Side-chain replacements in a minibinder against a bacterial DNA-deoxyinosine glycosylase

The site on this DNA repair enzyme poses a mixed chemical problem. It is built mostly from loops, where lysines and arginines lie beside small hydroxyl groups, exposed backbone and a stretch of proline and isoleucine. A binder has to cover the greasy parts while leaving the charged and polar groups with partners or access to water. The structures and binding outcomes described here all come from a prediction model, with nothing measured at the bench.

Target sequence: MTMRVHSFPPIVNVGATILILGSMPGEASIAMNQYYGNPRNHMWRVLYGLFGREPDEAYEDRLAFAASHGIAMWDVIASCEREGSLDANIRAEVPNDLPGIVTEHPSLRCLVFNGTKSHDTFKKYFRDEPAFEGKTMMKLPSTSPIPTKQMRNTADRIEAWRVILPFLK

Starting binder sequence: QLPDIDDFLEDEDSEEAIIIFQKALAEVHPEVAELVKDFFDKEGFSSLEALFESPVFDKFEEILKEEGMTLDEFFDKLFDALEELLQ

This is the structural model for those sequences.
Amino acid sequence: MTMRVHSFPPIVNVGATILILGSMPGEASIAMNQYYGNPRNHMWRVLYGLFGREPDEAYEDRLAFAASHGIAMWDVIASCEREGSLDANIRAEVPNDLPGIVTEHPSLRCLVFNGTKSHDTFKKYFRDEPAFEGKTMMKLPSTSPIPTKQMRNTADRIEAWRVILPFLK
Amino acid sequence: QLPDIDDFLEDEDSEEAIIIFQKALAEVHPEVAELVKDFFDKEGFSSLEALFESPVFDKFEEILKEEGMTLDEFFDKLFDALEELLQ
């Protein structure tokens, strides 16, 4: 059975300085209607951990925290079609208007790709876009709960994500 | 060229990747492998991310704790098995 899946609207405030991009939200985040809503995802623990804090319990407080540091969030893909129970192939991808958000928010100076999939997907659709000239781009290890050889836990990811600190408000 | 383990695990939504992961898991821990197989058999859309986000992972951790195996020890073995399968 083919279903069209939609990503979230961007989280962005005036004066945002970095844009964190995933490829598409996970099933749990969609169910909760929250960016990185599954507690097993490392994102909020990573972002707060850069400041030696634990994440606020309320999502609205976490959004305020992100906004206070100039952090915007979106995904590369606006919608796509998925097939079958065991077939995770993504088809008929429609990218988000990333040139538009960068043009509308000129304070954005850094795009942070949450994992290889978001980075490769961005390159697929936006490699030659002039709107991104002069912006810093970095691919960082995914905050997905899946352990890897280099990223076993939250602490490993905090260390890898420290490189964003100079770009925060 | 052999795929990098970290990239393989991050690009984890193909049926072949899930099969390879399950084979490696069965070599390392057959009981946990059965829980994971049951998860994928029952779920509609599935991925390795969905597995690690699910309550099945809590049972996974409980089994390892009862056996006195740390997560680090388990993942070291799993990554070794994955490297063998991906050669």

The binder is an acidic, helical protein of 87 residues. At the start, its helices 1, 4 and 6 gather around the target loop that runs from Pro145 to Arg152, while its carboxylates pair with the target's Arg40, Lys117, Lys149 and Arg152. Each mutant is made from the best design so far and compared with it. The replaced residues always belong to the binder.

1. The first mutant has lysine in place of the binder's Glu27, a helix 2 residue with no lasting contact to the target. By the model, binding is about as likely as before. The lysine finds no partner either, so the charge reversal probably lies too far from the interface to matter. The starting design is retained.

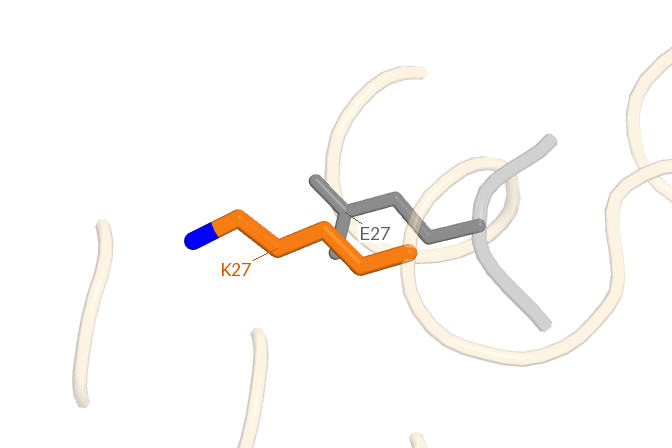
Lysine in place of binder Glu27, with no target residue near enough to draw; close-ups show the old side chain in gray, the new one in orange and target residues in blue. Throughout, dashed lines are the polar contacts of just the one model drawn; some don't hold up in repeat predictions, and the text doesn't count them.

2. Threonine goes in place of Ser46, a loop residue that brushes the target's Ser85 and Leu86, and lysine in place of Ala50, which grazes the target's Glu27 from helix 4. The predicted chance of binding hardly moves, and neither is kept. Lys50 forms a salt bridge with that glutamate and Thr46 stays marginal, while binder Leu9 loses its packing on target Ile146. An exposed ion pair often earns little, because water already satisfies both charges.

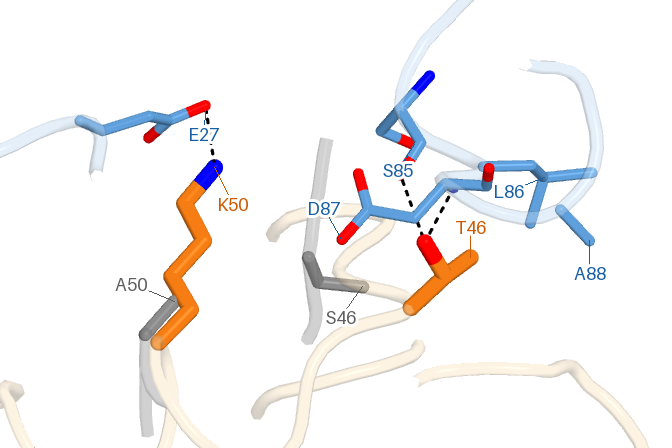
Threonine in place of Ser46 and lysine in place of Ala50, with target Glu27, Ser85, Leu86 and Asp87.

3. Valine is tried in place of Ile5, which packs against the target's Lys149 from helix 1. The model finds this mutant more likely to bind, and it becomes the best design so far. Val5 packs on the same lysine, so the shorter branched side chain seems sufficient to meet its hydrocarbon stem. Binder Asp6 actually gives up a hydrogen bond to target Thr148 and its packing on Gln150, which leaves the gain unexplained by contacts.

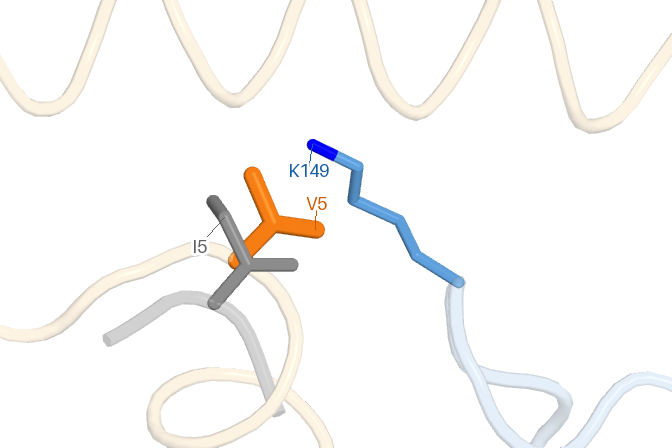
Valine in place of Ile5, beside target Lys149.

4. This mutant carries methionine in place of Ile18, away from the target in helix 2, and serine in place of Asp72, which forms a salt bridge from helix 6 to the target's Arg152. It is neither more nor less likely to bind, by the model, and is set aside. Met18 makes no steady contact and Ser72 only skims the arginine. The bridge may be dispensable because binder Asp76 can pair with the same residue.

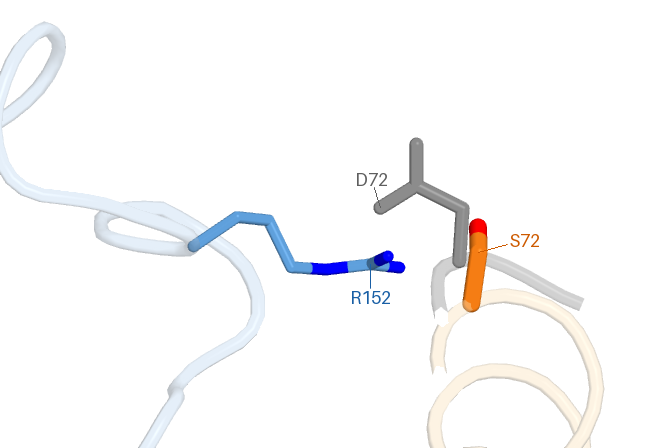
Serine in place of Asp72, near target Arg152.

5. Three replacements come together: proline in place of Glu10, glutamate in place of Gly44 and aspartate in place of Glu53. Glu10 hydrogen-bonds to the target's Thr116, Gly44 lightly touches its Ser85, and Glu53 packs on its Asn38 and Pro145, with a backbone hydrogen bond to the asparagine. Binding becomes far less likely in the model, which can no longer place the binder with confidence. Proline cannot reproduce a carboxylate's hydrogen bond, and aspartate offers less chain for packing, but the blame cannot be divided among the three.

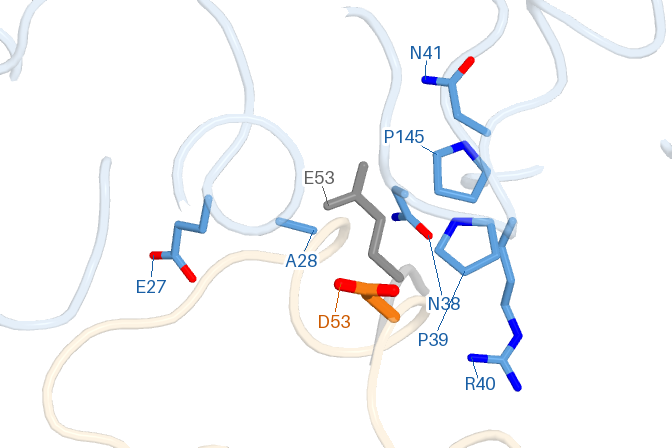
Aspartate in place of Glu53, with target residues including Asn38, Arg40 and Pro145.

6. Arginine goes in place of Phe57, histidine in place of Phe75 and proline in place of the binder's Glu83. The old residues respectively pack on the target's Arg40, pack on its Pro147 and pair with its Lys149. The model rates the mutant much less likely to bind. His75 still meets the proline, but Arg57 brings positive charge close to Arg40, Pro83 makes no salt bridge, and binder Val5 and Leu9 each lose packing. Charge repulsion and a proline disrupting helix 6 are both plausible causes.

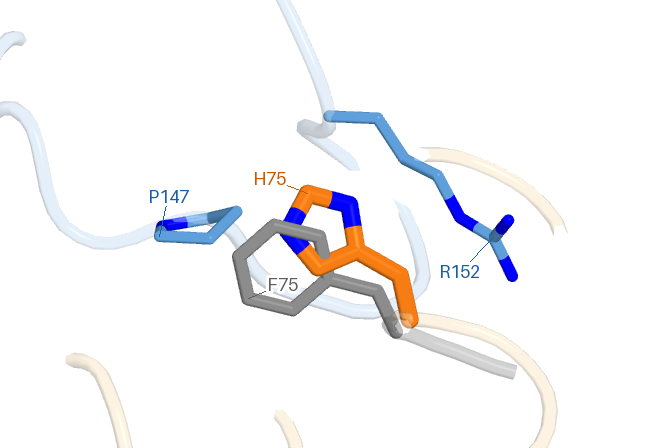
Histidine in place of Phe75, with target Pro147 and Arg152.

7. Isoleucine is put in place of both Phe52 and Phe57. The first ring lies across the target's Pro145, Ile146 and Pro147, and the second rests on its Arg40. Predicted binding falls sharply, and no reliable pose emerges. Isoleucine is hydrophobic too, so shape may be what is missing: a flat aromatic face suits proline rings and arginine in a way a branched chain cannot copy. Either replacement could be responsible.

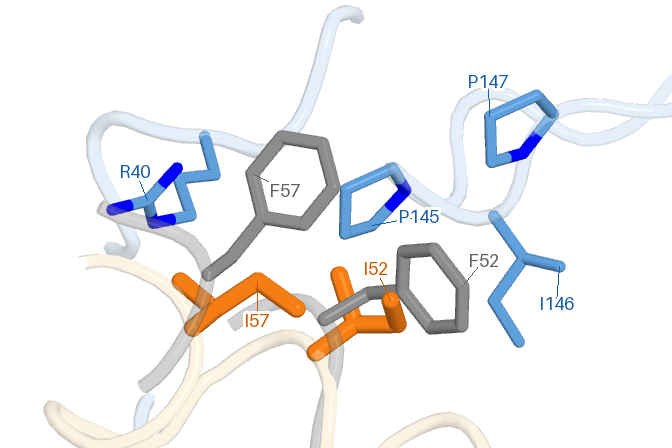
Isoleucine in place of Phe52 and Phe57, with target Arg40, Pro145, Ile146 and Pro147.

8. The only replacement here is tyrosine in place of Phe45, a loop residue that packs on the target's Glu27 in the best design so far. The model sees essentially the same likelihood of binding, so phenylalanine stays. Tyr45 packs on target Leu86 instead, apparently trading one contact for another of similar value.

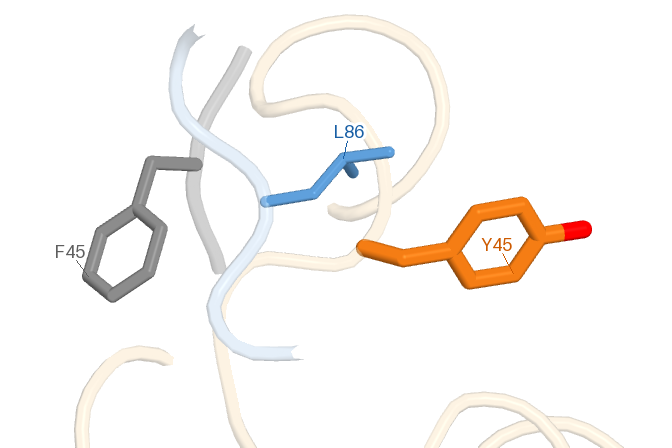
Tyrosine in place of Phe45 beside target Leu86, with the old binder laid onto the new pose.

9. Lysine goes in place of Ser46, at the fringe of the target's Leu86 and Asp87, and aspartate in place of Ser54, which just reaches its Arg40. The modelled outlook is about unchanged, and the pair is dropped. Lys46 only brushes target Glu27, Ser85 and Leu86, and Asp54 forms no salt bridge with the arginine. Opposite charges probably need a firmer meeting than this to contribute.

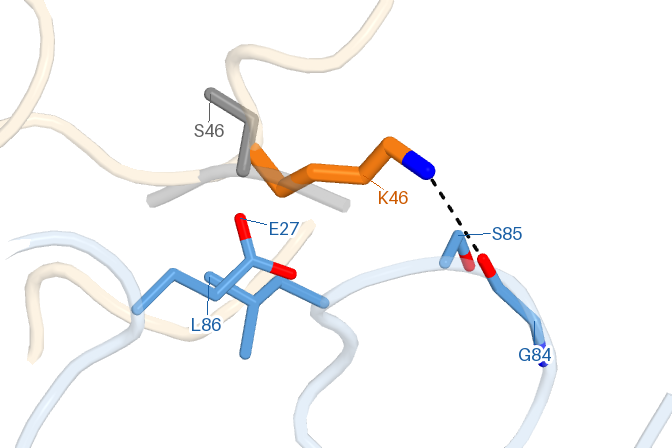
Lysine in place of Ser46, with target Glu27, Gly84, Ser85 and Leu86.

10. This mutant combines proline in place of Glu10, isoleucine in place of Glu49 and glutamine in place of Phe52. Glu10 hydrogen-bonds to the target's Thr116, Glu49 packs on its Pro145, and Phe52 covers Pro145 through Pro147. By the model it is far less likely to bind, and its position on the target is uncertain. A polar amide seems a poor cover for that greasy stretch, though Pro10, shared with mutant 5, could account for the loss as well.

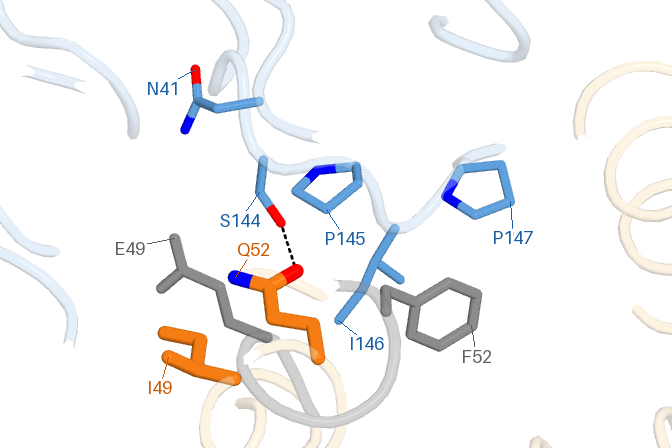
Glutamine in place of Phe52 and isoleucine in place of Glu49, with target residues including Pro145, Ile146 and Pro147.

11. Glutamine is tried in place of Glu10, the partner of the target's Thr116, along with isoleucine in place of Ser14, which grazes its Ala88. The predicted likelihood of binding drops steeply. Gln10 hydrogen-bonds to target Ser142 and the backbone of Ile146 instead, and packs on Thr148, while binder Val5 and Leu9 lose their packing. Since Ile14 remains peripheral, the likelier explanation is that the carboxylate helps hold the end of helix 1 in position, although no mutant tests this alone.

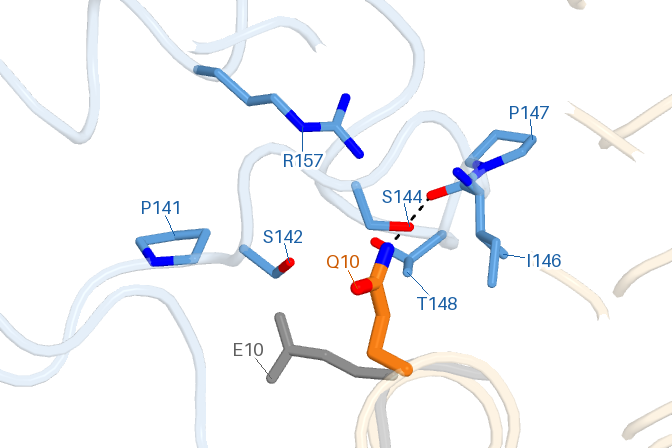
Glutamine in place of Glu10, with target residues including Ser142, Ile146 and Thr148.

12. Three side chains shrink, with leucine in place of Phe45, valine in place of Leu48 and aspartate in place of Glu53. The originals pack on the target's Glu27, its Ile146, and its Asn38 and Pro145, respectively. The mutant is much less likely to bind, by the model, and has no dependable pose. Each replacement preserves chemical class, so lost reach is a reasonable suspect. Asp53 also appears in mutant 5, again with other changes.

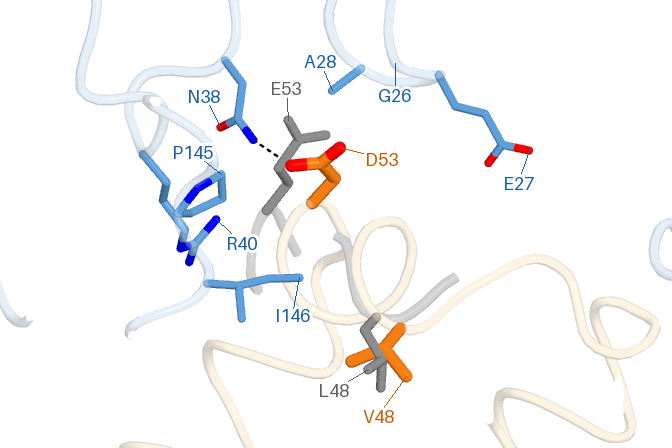
Aspartate in place of Glu53 and valine in place of Leu48, with target residues including Asn38, Pro145 and Ile146.

13. Asparagine goes in place of Glu12, which now has no steady target contact, and proline in place of Gly44, which lightly touches the target's Ser85. Binding is more likely in the model, and this mutant, still carrying Val5, becomes the best design so far. Neither new residue holds on to the target. Nearby, however, binder Phe45 packs on target Glu83, and both Phe45 and binder Ser47 gain backbone hydrogen bonds with Ser85. Proline may stiffen the loop in a useful shape, but its effect cannot be separated from that of Asn12.

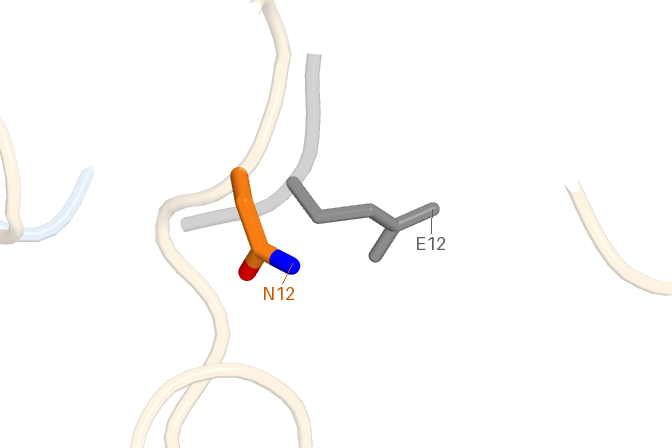
Asparagine in place of Glu12, with no target residue close enough to draw.

14. The replacements are arginine in place of Asp11, lysine in place of Ser46 and leucine in place of Phe52. Asp11 skims the target's Lys117, Ser46 skims its Ser85 and Leu86, and Phe52 spans Pro145 through Pro147. The model judges the mutant less likely to bind. Arg11 and Lys46 form salt bridges with target Asp120 and Glu27, and Leu52 makes a backbone hydrogen bond to Arg40. Yet the leucine packs only on Pro145 and Ile146, and the lost contact with Pro147 may outweigh these additions. Arg11 could also contribute to the decline.

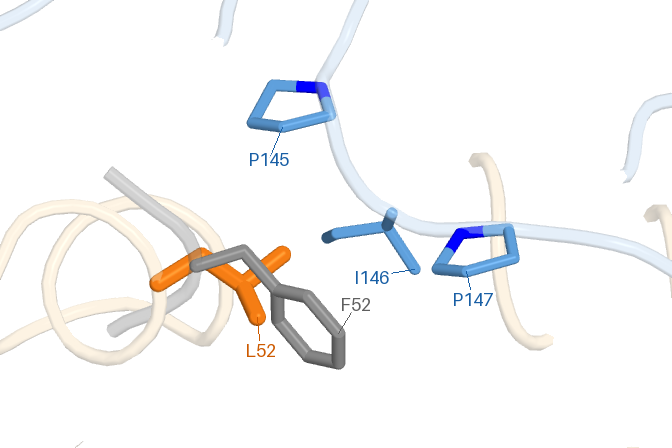
Leucine in place of Phe52, with target Pro145, Ile146 and Pro147.

15. Threonine goes in place of Asp11, valine in place of Ala50 and glutamine in place of Phe79. The first two old residues make glancing contact with the target's Lys117 and Ser85, whereas Phe79 packs on its Pro147, Thr148, Lys149 and Arg152. The modelled chance of binding plunges, with no trustworthy pose. Losing so well surrounded a ring is the most obvious explanation, though the other two replacements may share in it.

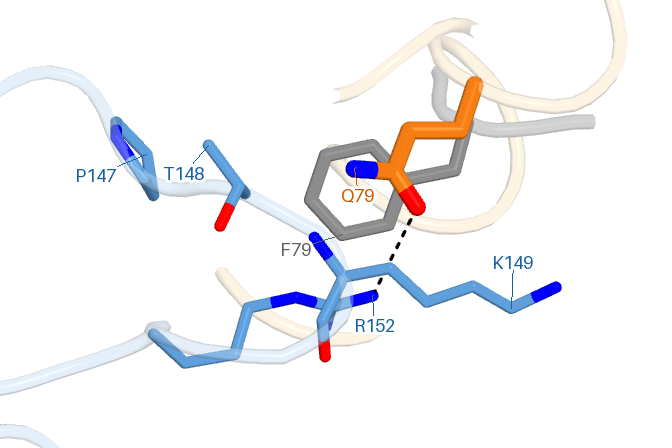
Glutamine in place of Phe79, with target Pro147, Thr148, Lys149 and Arg152.

16. This mutant has leucine in place of Ala50, lysine in place of Glu53 and glycine in place of Asp72. Ala50 grazes the target's Ser85 and Asp72 pairs with its Arg152, while Glu53 packs on its Asn38 and Pro145 and makes backbone hydrogen bonds with Asn38 and Arg40. The model considers binding far less likely and cannot settle on a pose. Mutant 4 tolerates losing the Asp72 bridge, so suspicion falls more on a positive charge near Arg40. Glycine could also loosen helix 6, and leucine could crowd the interface.

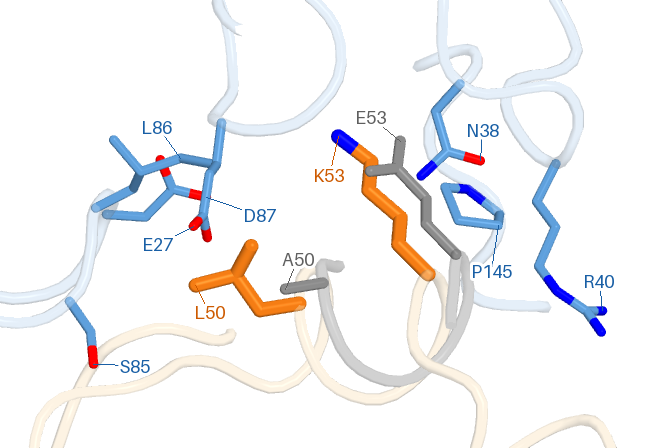
Lysine in place of Glu53 and leucine in place of Ala50, with target residues including Asn38, Arg40, Ser85 and Pro145.

17. Tyrosine goes in place of Leu2 and lysine in place of Pro3, both clear of the target, together with tyrosine in place of Phe45, which packs on the target's Glu83 and shares a backbone hydrogen bond with its Ser85. The mutant is more likely to bind, by the model, and all three replacements are kept. Tyr2 and Lys3 make no steady contact, and the backbone of Tyr45 bonds to target Leu86 instead. Binder Ser47 lets go of Ser85, while binder Asp11 gains packing on target Lys117 and a hydrogen bond to Ser142. Tyr45 alone makes little difference in mutant 8, so the gain may come from the N-terminal changes or depend on the neighboring Pro44.

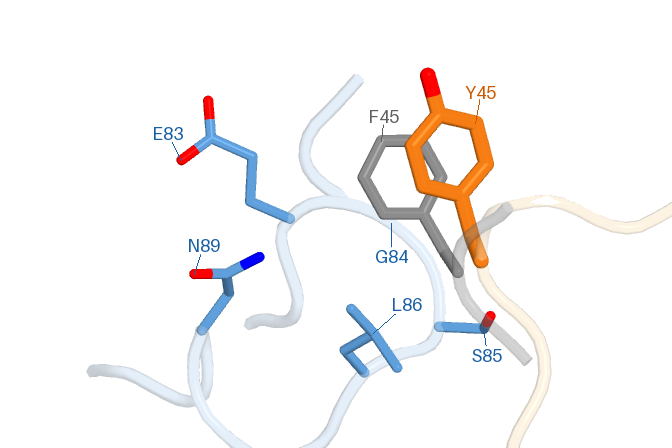
Tyrosine in place of Phe45, with target residues including Glu83, Ser85 and Leu86.

Mutant 17 is the best design overall. It carries Tyr2, Lys3, Val5, Asn12, Pro44 and Tyr45, has a confidently predicted interface, and by the model is far more likely to bind than the starting design.

Final binder sequence: QYKDVDDFLEDNDSEEAIIIFQKALAEVHPEVAELVKDFFDKEPYSSLEALFESPVFDKFEEILKEEGMTLDEFFDKLFDALEELLQ

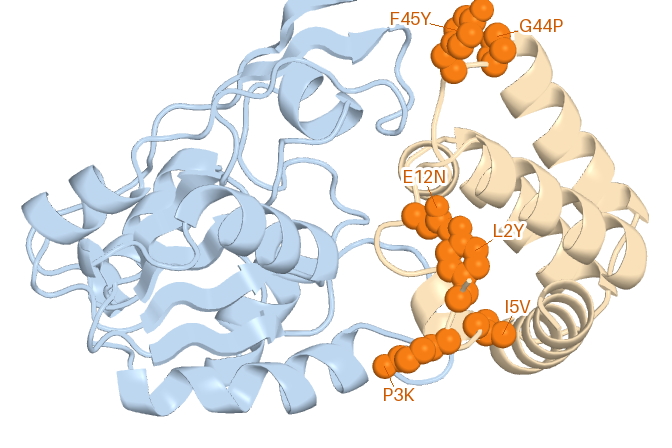
The final complex, with the target in pale blue, the binder in pale orange and side chains that differ from the start as orange spheres.

The predictions favor a binder that wraps the target's Pro145 to Arg152 loop in aromatic and aliphatic side chains. Phe52 covers Pro145 through Pro147, Phe75 and Phe79 close around Pro147, and Leu9 and Val5 meet Ile146 and Lys149. Another ring, binder Phe57, rests on target Arg40. Around this core they favor acidic residues: full-length glutamates at binder position 10, for hydrogen bonds to target Thr116 and Ser142, and at position 53, for packing on Asn38 and Pro145. Binder Asp58 and Glu61 pair with Arg40, Asp13 with Lys117, Asp76 with Arg152 and Glu83 with Lys149, while the extra bridge from Asp72 appears optional.

The changes to avoid, by the model, are smaller or polar substitutes for the core rings, positive charge near target Arg40, and loss of Glu10 or Glu53, although each was tried only alongside other replacements. New salt bridges at the rim bring no predicted gain. The improvements come with the core left intact, from a slight trimming at binder position 5 and from combined changes in the N-terminus and loops, where a proline and an aromatic residue at positions 44 and 45 accompany backbone pairing with the target's Ser85 or Leu86.